Engineer: The target is a GRAM domain-containing protein from Bacteroidota, possibly just one domain of it.

Its sequence: MNPTELIAEETKIDTWTIHYTPPSGGIFNGKLTVTNQKLHFVANYNMSLKGLLEDELYIKNGSEGHLTIPKSRITKVETHKSFFHKKVIVSMDNGQNHIFNYGMLNIDKVAEAIAAK

The starting minibinder, 69 residues long: SIKTIISILKGEVPAILQQIEDTYIKADEILENEGSLKKVAKQLKKVAKLQKMKKATIKAIKTLEKLLQ

A model of the two together, with the target as the first chain:
Amino acid sequence: MNPTELIAEETKIDTWTIHYTPPSGGIFNGKLTVTNQKLHFVANYNMSLKGLLEDELYIKNGSEGHLTIPKSRITKVETHKSFFHKKVIVSMDNGQNHIFNYGMLNIDKVAEAIAAK
Amino acid sequence: SIKTIISILKGEVPAILQQIEDTYIKADEILENEGSLKKVAKQLKKVAKLQKMKKATIKAIKTLEKLLQ
């Protein structure tokens, strides 16, 4: 996904370097970009998310794919905070959870951006 | 082959990330259950070693990818 391909009225809110855990498990370091309509996650170093995501959420970009979550499919946004793990849990309409872990850093801005419309 | 080595190294990065996550989970447990800063510091030292290993692995991948250009 190319952030400059925001067509209709999609506008970028912010971008973070963060860890991502798909519903199937595993940990990917990458960049989360949140817009008014979607979450976009691109794994660093060409690490592949292929086969780990629901087909509609996996957007192919060359040889590697990216996560795209429409906000319309998000049913719940929660934070979980321990000293070393500040996470946001994004629950989808199919019951699956996507987790973004910012470590010791402040997750609240990430959670607010995800919940914003 | 260089491609095979790259593939092996790329498989190692997620494994290192998992070890870092597990080490931080252990550090959280120690802090919550015992409060021992000495034991937490030992876990953070392990994280630092794993981060170095991850960076070296990524650097090796990038170096080998340049050889394929």
């Amino acid at each position: 996904m190319n952030p400059t391909e925001l067509i209709a009225e999609e506008t970028k809110i912010d971008t973070w370097t963060i860890h991502y855990t798909p519903p199937s498990g595993g940990i990917f370091n990458g960049k989360l970009t949140v817009t008014n309509q979607k979450l976009h996650f691109v794994a660093n170093y060409n690490m592949s998310l292929k086969g780990l995501l629901e087909d509609e959420l996996y957007i192919k970009n060359g040889s590697e794919g990216h996560l795209t979550i429409p906000k319309s499919r998000i049913t719940k946004v929660e934070t979980h905070k321990s000293f070393f793990h500040k996470k946001v849990i994004v629950s989808m309409d199919n019951g699956q959870n996507h987790i973004f872990n910012y470590g010791m850093l402040n997750i609240d801005k990430v959670a607010e951006a995800i919940a914003a419309k | 082959s260089i491609k095979t080595i790259i593939s092996i190294l790329k498989g190692e990065v997620p494994a290192i990330l998992q070890q870092i996550e597990d080490t931080y989970i252990k550090a959280d447990e120690i802090l919550e259950n015992e409060g021992s800063l000495k034991k937490v510091a030992k876990q953070l030292k392990k994280v630092a070693k794993l981060q170095k290993m991850k960076k070296a692995t990524i650097k090796a991948i990038k170096t080998l990818e340049k050889l394929l250009q």

Where do they meet?

Analyst: The site spans target strands carrying H19, F28, N29 and N101, and loops that include I27, Y45 to M47, and S82 to H85. The binder's first helix supplies most of the contacts, while its second reaches target F84 and Y45. Every structure and outcome here is computed, not measured.

Engineer: What does E21D do in the binder's first helix?

Analyst: It is predicted to be advantageous and becomes the running best. The shorter acid keeps contact with target I27 and a hydrogen bond to H85. It also rests against H85 and bonds to target N101, suggesting a better-placed carboxylate.

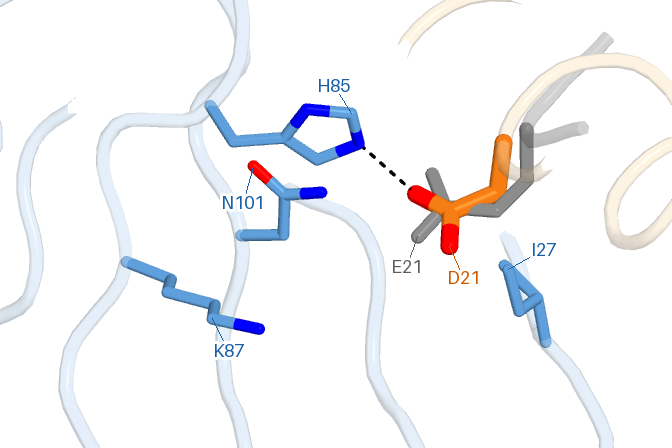
E21D beside target I27, H85 and N101, with the old side chain gray, the new one orange and target residues blue. The close-ups each come from a single predicted structure, whose polar contacts are dashed; the discussion ignores those that don't recur across predictions.

Engineer: And V40W/L44I, in the second helix?

Analyst: A large predicted loss, with no reliable placement of the binder. Both original residues touch target F84. Tryptophan may crowd that ring, though the trial doesn't separate the changes.

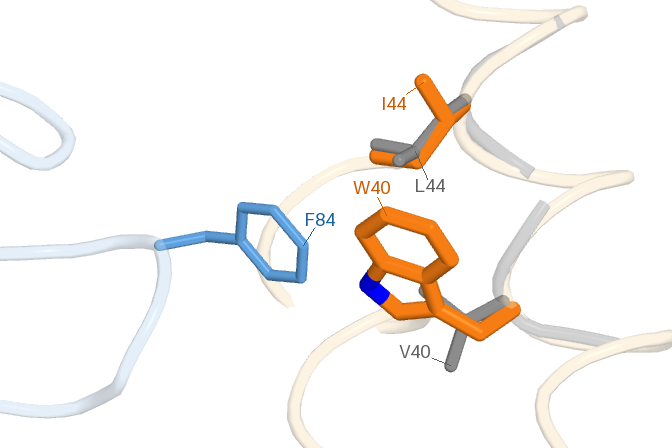
V40W/L44I laid onto the earlier design's pose, with target F84.

Engineer: What about L17W?

Analyst: It is expected to hurt. Leucine meets target I27 and F28, whereas tryptophan trades F28 for H19 and N29. Those polar neighbors may suit a large hydrophobic ring poorly.

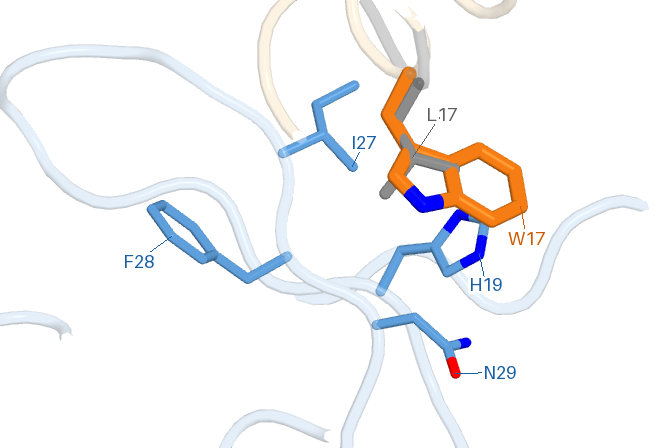
L17W with target H19, I27, F28 and N29.

Engineer: How does I25S/E65Q fare?

Analyst: Predicted affinity is higher, and both changes are carried forward. Serine's hydroxyl hydrogen-bonds to target H85, which isoleucine only grazed. Binder D21 now bonds to H85 through its backbone instead of its side chain, and binder D28 loses its bond to H85. Position 65 makes no lasting contact, so serine is the likelier contributor.

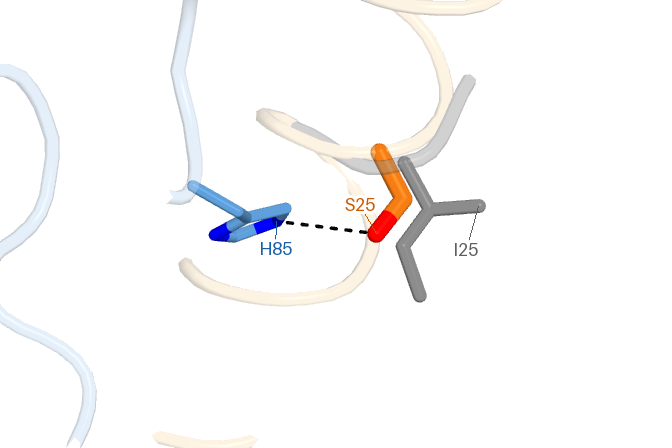
I25S beside target H85.

Engineer: And A27I/K54R?

Analyst: It is predicted to be severely damaging, leaving the binding geometry uncertain. Binder A27 lies against target F84, while K54 has no stable contact. Branched isoleucine may not fit, but arginine could contribute too.

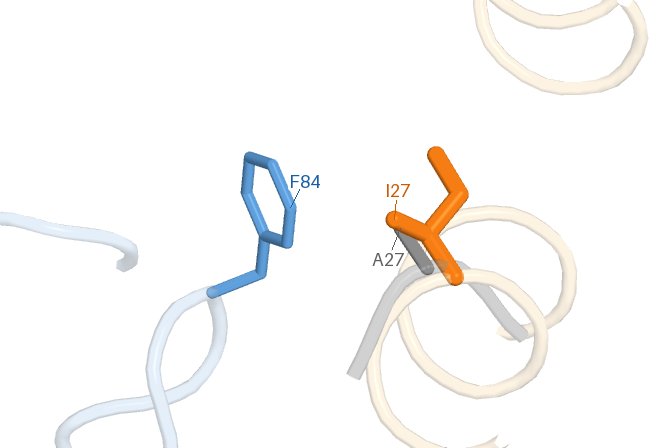
A27I beside target F84.

Engineer: What happens with K10G/L17V?

Analyst: It is a poorer predicted binder. Glycine nearly abandons lysine's contact with target M47, and valine keeps target I27 but misses F28. Both replacements also tend to form helices less readily.

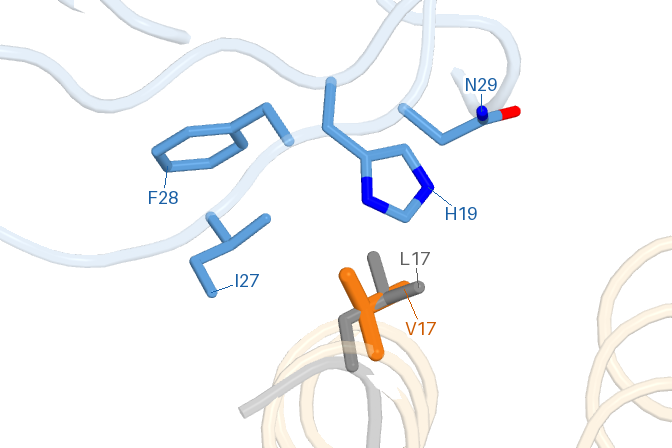
L17V with target I27 and F28.

Engineer: And Y24Q/E32Q?

Analyst: Predicted affinity is lower. Binder Q24 still touches target F84 and H85, while position 32 loses a glancing contact with target S82. Glutamine may cover those rings less well than tyrosine, though its effect isn't isolated.

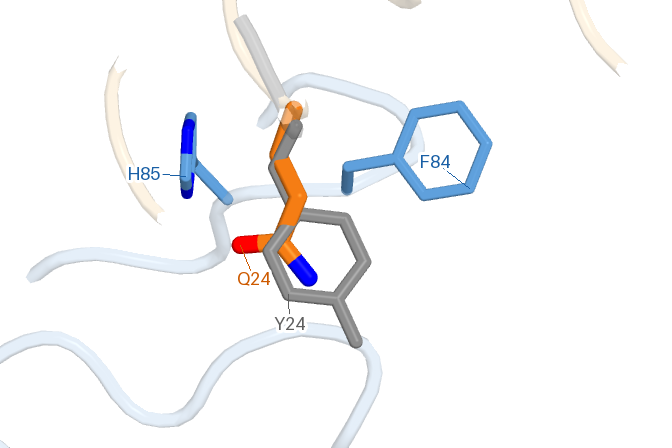
Y24Q with target F84 and H85.

Engineer: What about Y24R/D28R?

Analyst: It is expected to hurt badly, and no dependable complex emerges. Binder D28 hydrogen-bonds to target S82 and the backbone of F83 and F84. Arginine cannot replace it as an acceptor, and the ring at binder position 24 disappears too.

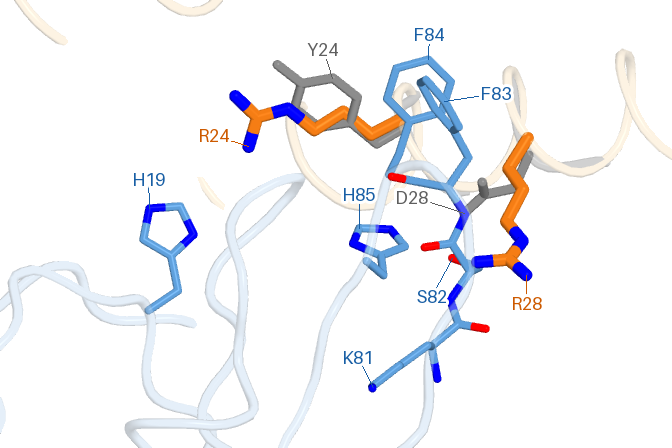
Y24R/D28R laid onto the earlier design's pose, with target S82, F83, F84 and H85.

Engineer: And P14M/L44V?

Analyst: A predicted gain, so both join the running best. Methionine keeps proline's contact with target M47 and extends to F28, while valine preserves contact with target F84. Broader hydrophobic coverage and removing a proline from the helix are plausible reasons, but neither change is tested alone.

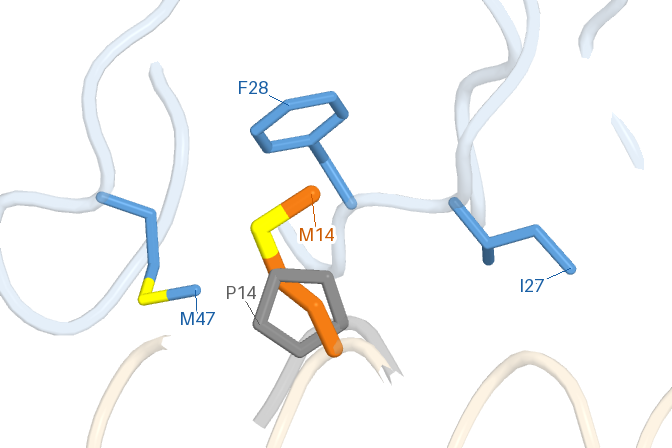
P14M with target I27, F28 and M47.

Engineer: How does Y24H compare?

Analyst: It is predicted to be tolerated, with little difference, so tyrosine stays. In the running best, tyrosine contacts target F84; histidine contacts H85 as well. A smaller aromatic ring apparently suffices.

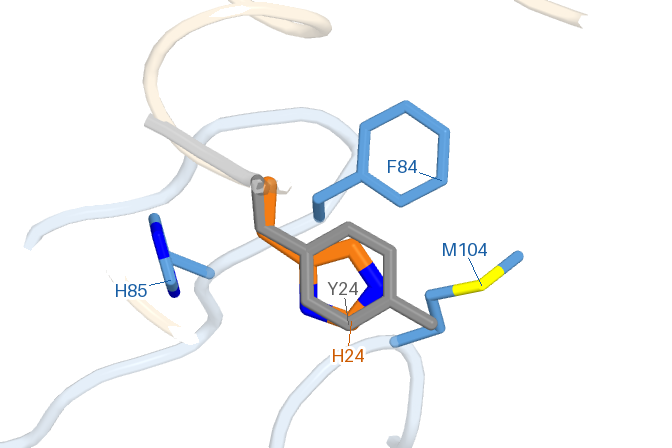
Y24H with target F84, H85 and M104.

Engineer: And K10N/Y24W?

Analyst: A predicted loss. Binder K10 now bonds to the backbone of target N46 and lies along M47, whereas asparagine only brushes that loop. Tryptophan touches target F84 and H85. Either lost reach or added bulk could be responsible.

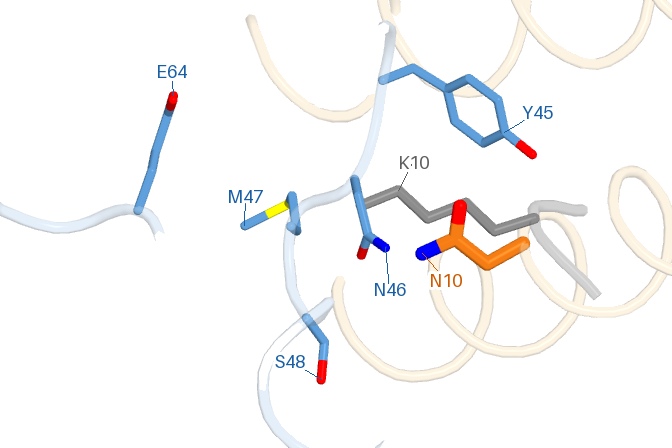
K10N with target Y45, N46 and M47.

Engineer: What does Q18R/I58F do?

Analyst: It lowers predicted affinity. Binder position 18 stays at the fringe near target I27, and phenylalanine meets target Y45 as isoleucine does. The contacts don't explain the result.

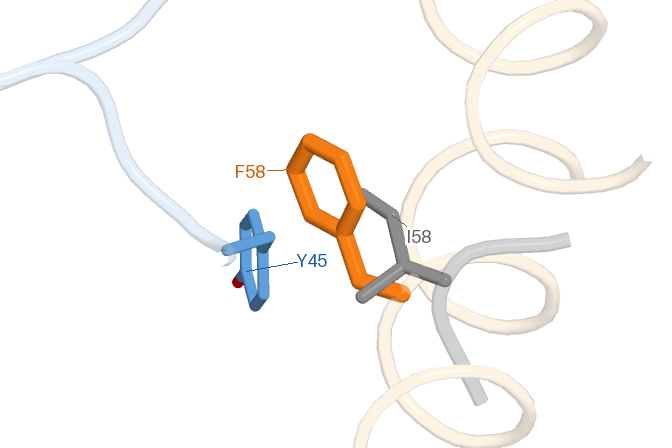
I58F beside target Y45.

Engineer: And M14E/L17A?

Analyst: It is predicted to be damaging. Glutamate loses methionine's contacts with target F28 and M47, a nonpolar patch probably ill suited to charge. Alanine still touches target I27 but offers less surface, and binder S25 loses a backbone bond to target H85.

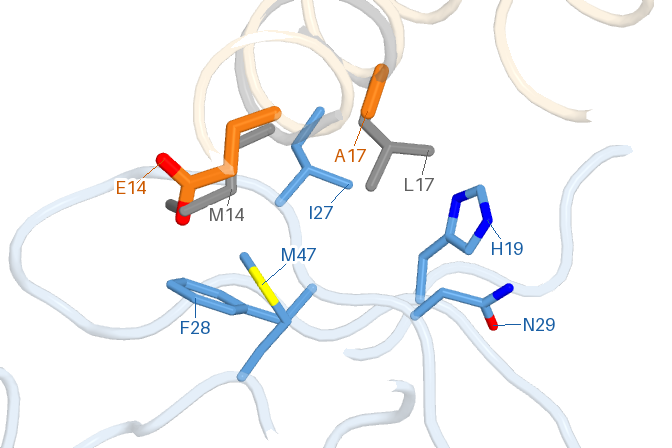
M14E/L17A with target I27, F28 and M47.

Engineer: What about K10R/V40A?

Analyst: This is a poorer predicted binder. Arginine keeps the bond to target N46 but leaves M47, alanine falls short of target F84, and binder K62 loses target Y45. Thinner nonpolar contact may account for it.

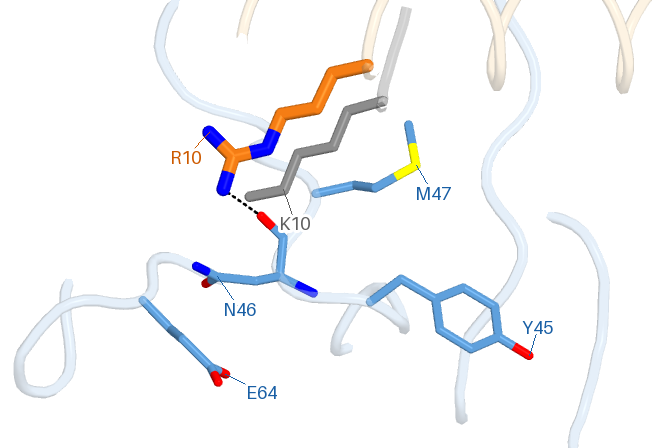
K10R with target Y45, N46 and M47.

Engineer: And D21N/K62E?

Analyst: Predicted affinity is about the same, and neither is kept. Asparagine preserves contact with target I27 and the backbone-mediated bond to H85, while glutamate only skims target Y45. The charge at binder position 21 therefore looks dispensable here.

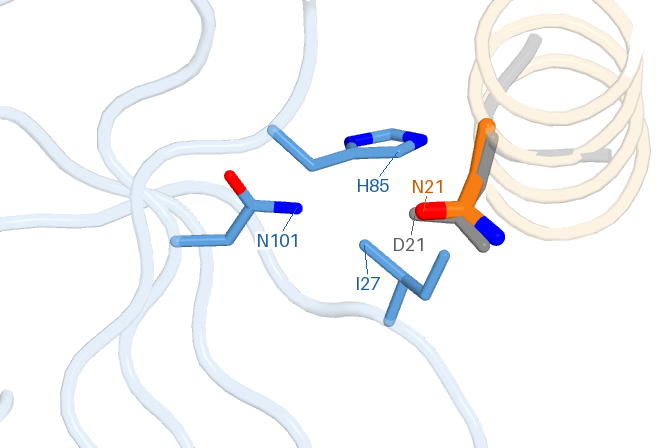
D21N with target I27, H85 and N101.

Engineer: How does D28E fare?

Analyst: Predicted affinity is much lower. Glutamate retains the bonds to target S82 and the F83 and F84 backbone, and even adds packing against F83, so the contacts offer no explanation. Perhaps its extra methylene strains the fit.

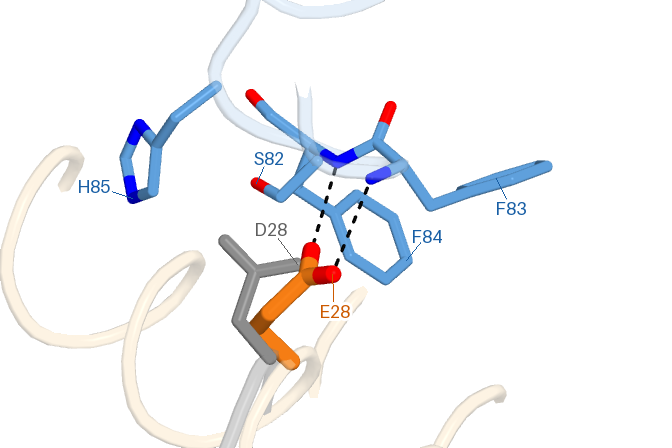
D28E with target S82, F83 and F84.

Engineer: And L17M/Y24V?

Analyst: A large predicted loss. Methionine keeps target I27 and adds H19 and N29, while valine touches F84 and H85. Binder D21 and S25 lose their backbone bonds to H85, although D21 regains a side-chain bond. That rearrangement or the missing ring may be the cost.

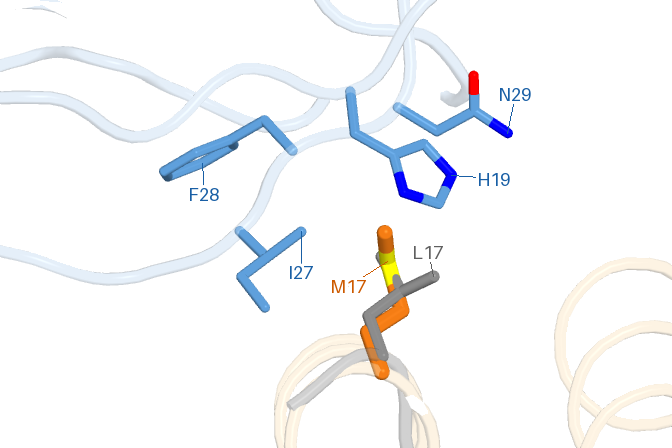
L17M with target H19, I27 and N29.

Engineer: What about M14P/S25I?

Analyst: It is expected to hurt greatly. Restoring these starting residues removes the contact with target F28 and serine's bonds to H85, though binder D21 and D28 regain side-chain bonds to H85. Since L44V and E65Q remain, this supports the value of M14 and S25 as a pair.

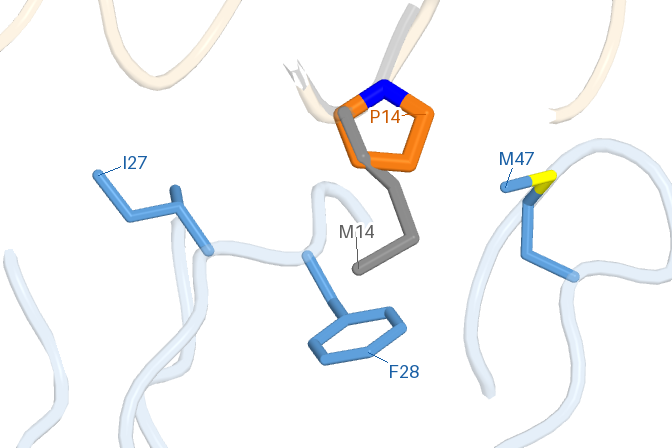
M14P with target I27, F28 and M47.

Engineer: And S25E?

Analyst: It is predicted to be damaging. Glutamate hardly meets target H85, whereas serine bonds to it through both side chain and backbone. A small hydroxyl seems to fit better than a long acid.

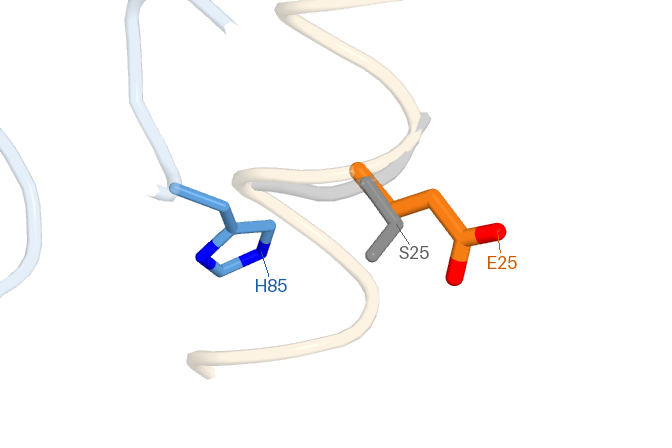
S25E beside target H85.

Engineer: Which design comes out best overall?

Analyst: The one carrying P14M/E21D/I25S/L44V/E65Q. It is a far better predicted binder than the start, with a confidently modelled interface.

Its sequence: SIKTIISILKGEVMAILQQIDDTYSKADEILENEGSLKKVAKQVKKVAKLQKMKKATIKAIKTLQKLLQ

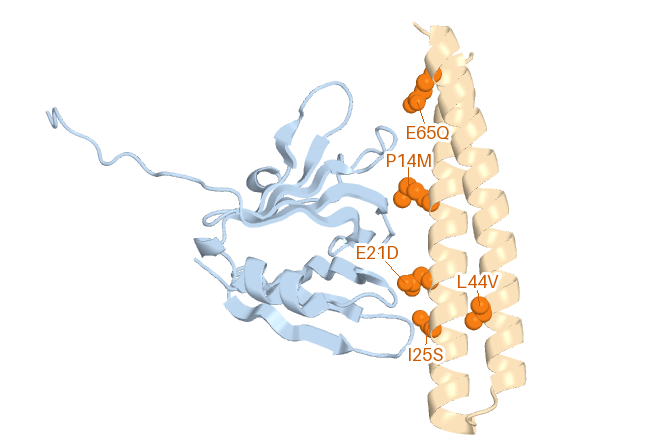
The final complex, with the target pale blue, the binder pale orange and side chains that differ from the start as orange spheres.

Engineer: So what does this target want from a binder?

Analyst: The predictions favor short polar side chains facing the target's S82 to H85 loop: aspartate at binder position 28, serine at 25, and aspartate or perhaps asparagine at 21. Around target F83 and F84, they favor tyrosine or histidine at binder position 24, with the nonpolar A27, L31, V40 and V44 completing the fit.

Farther along, they favor binder K10 reaching target N46 and M47, M14 spanning target F28 and M47, and L17 against target I27. Binder I58 and K62 cover target Y45.

They argue most directly against lengthening binder D28, placing glutamate at 25 or placing tryptophan at 17. Paired changes also suggest avoiding bulk at 27 and 40, loss of the ring at 24, short side chains at 10, and proline or an acid at 14. Extra contacts alone are no assurance of higher predicted affinity.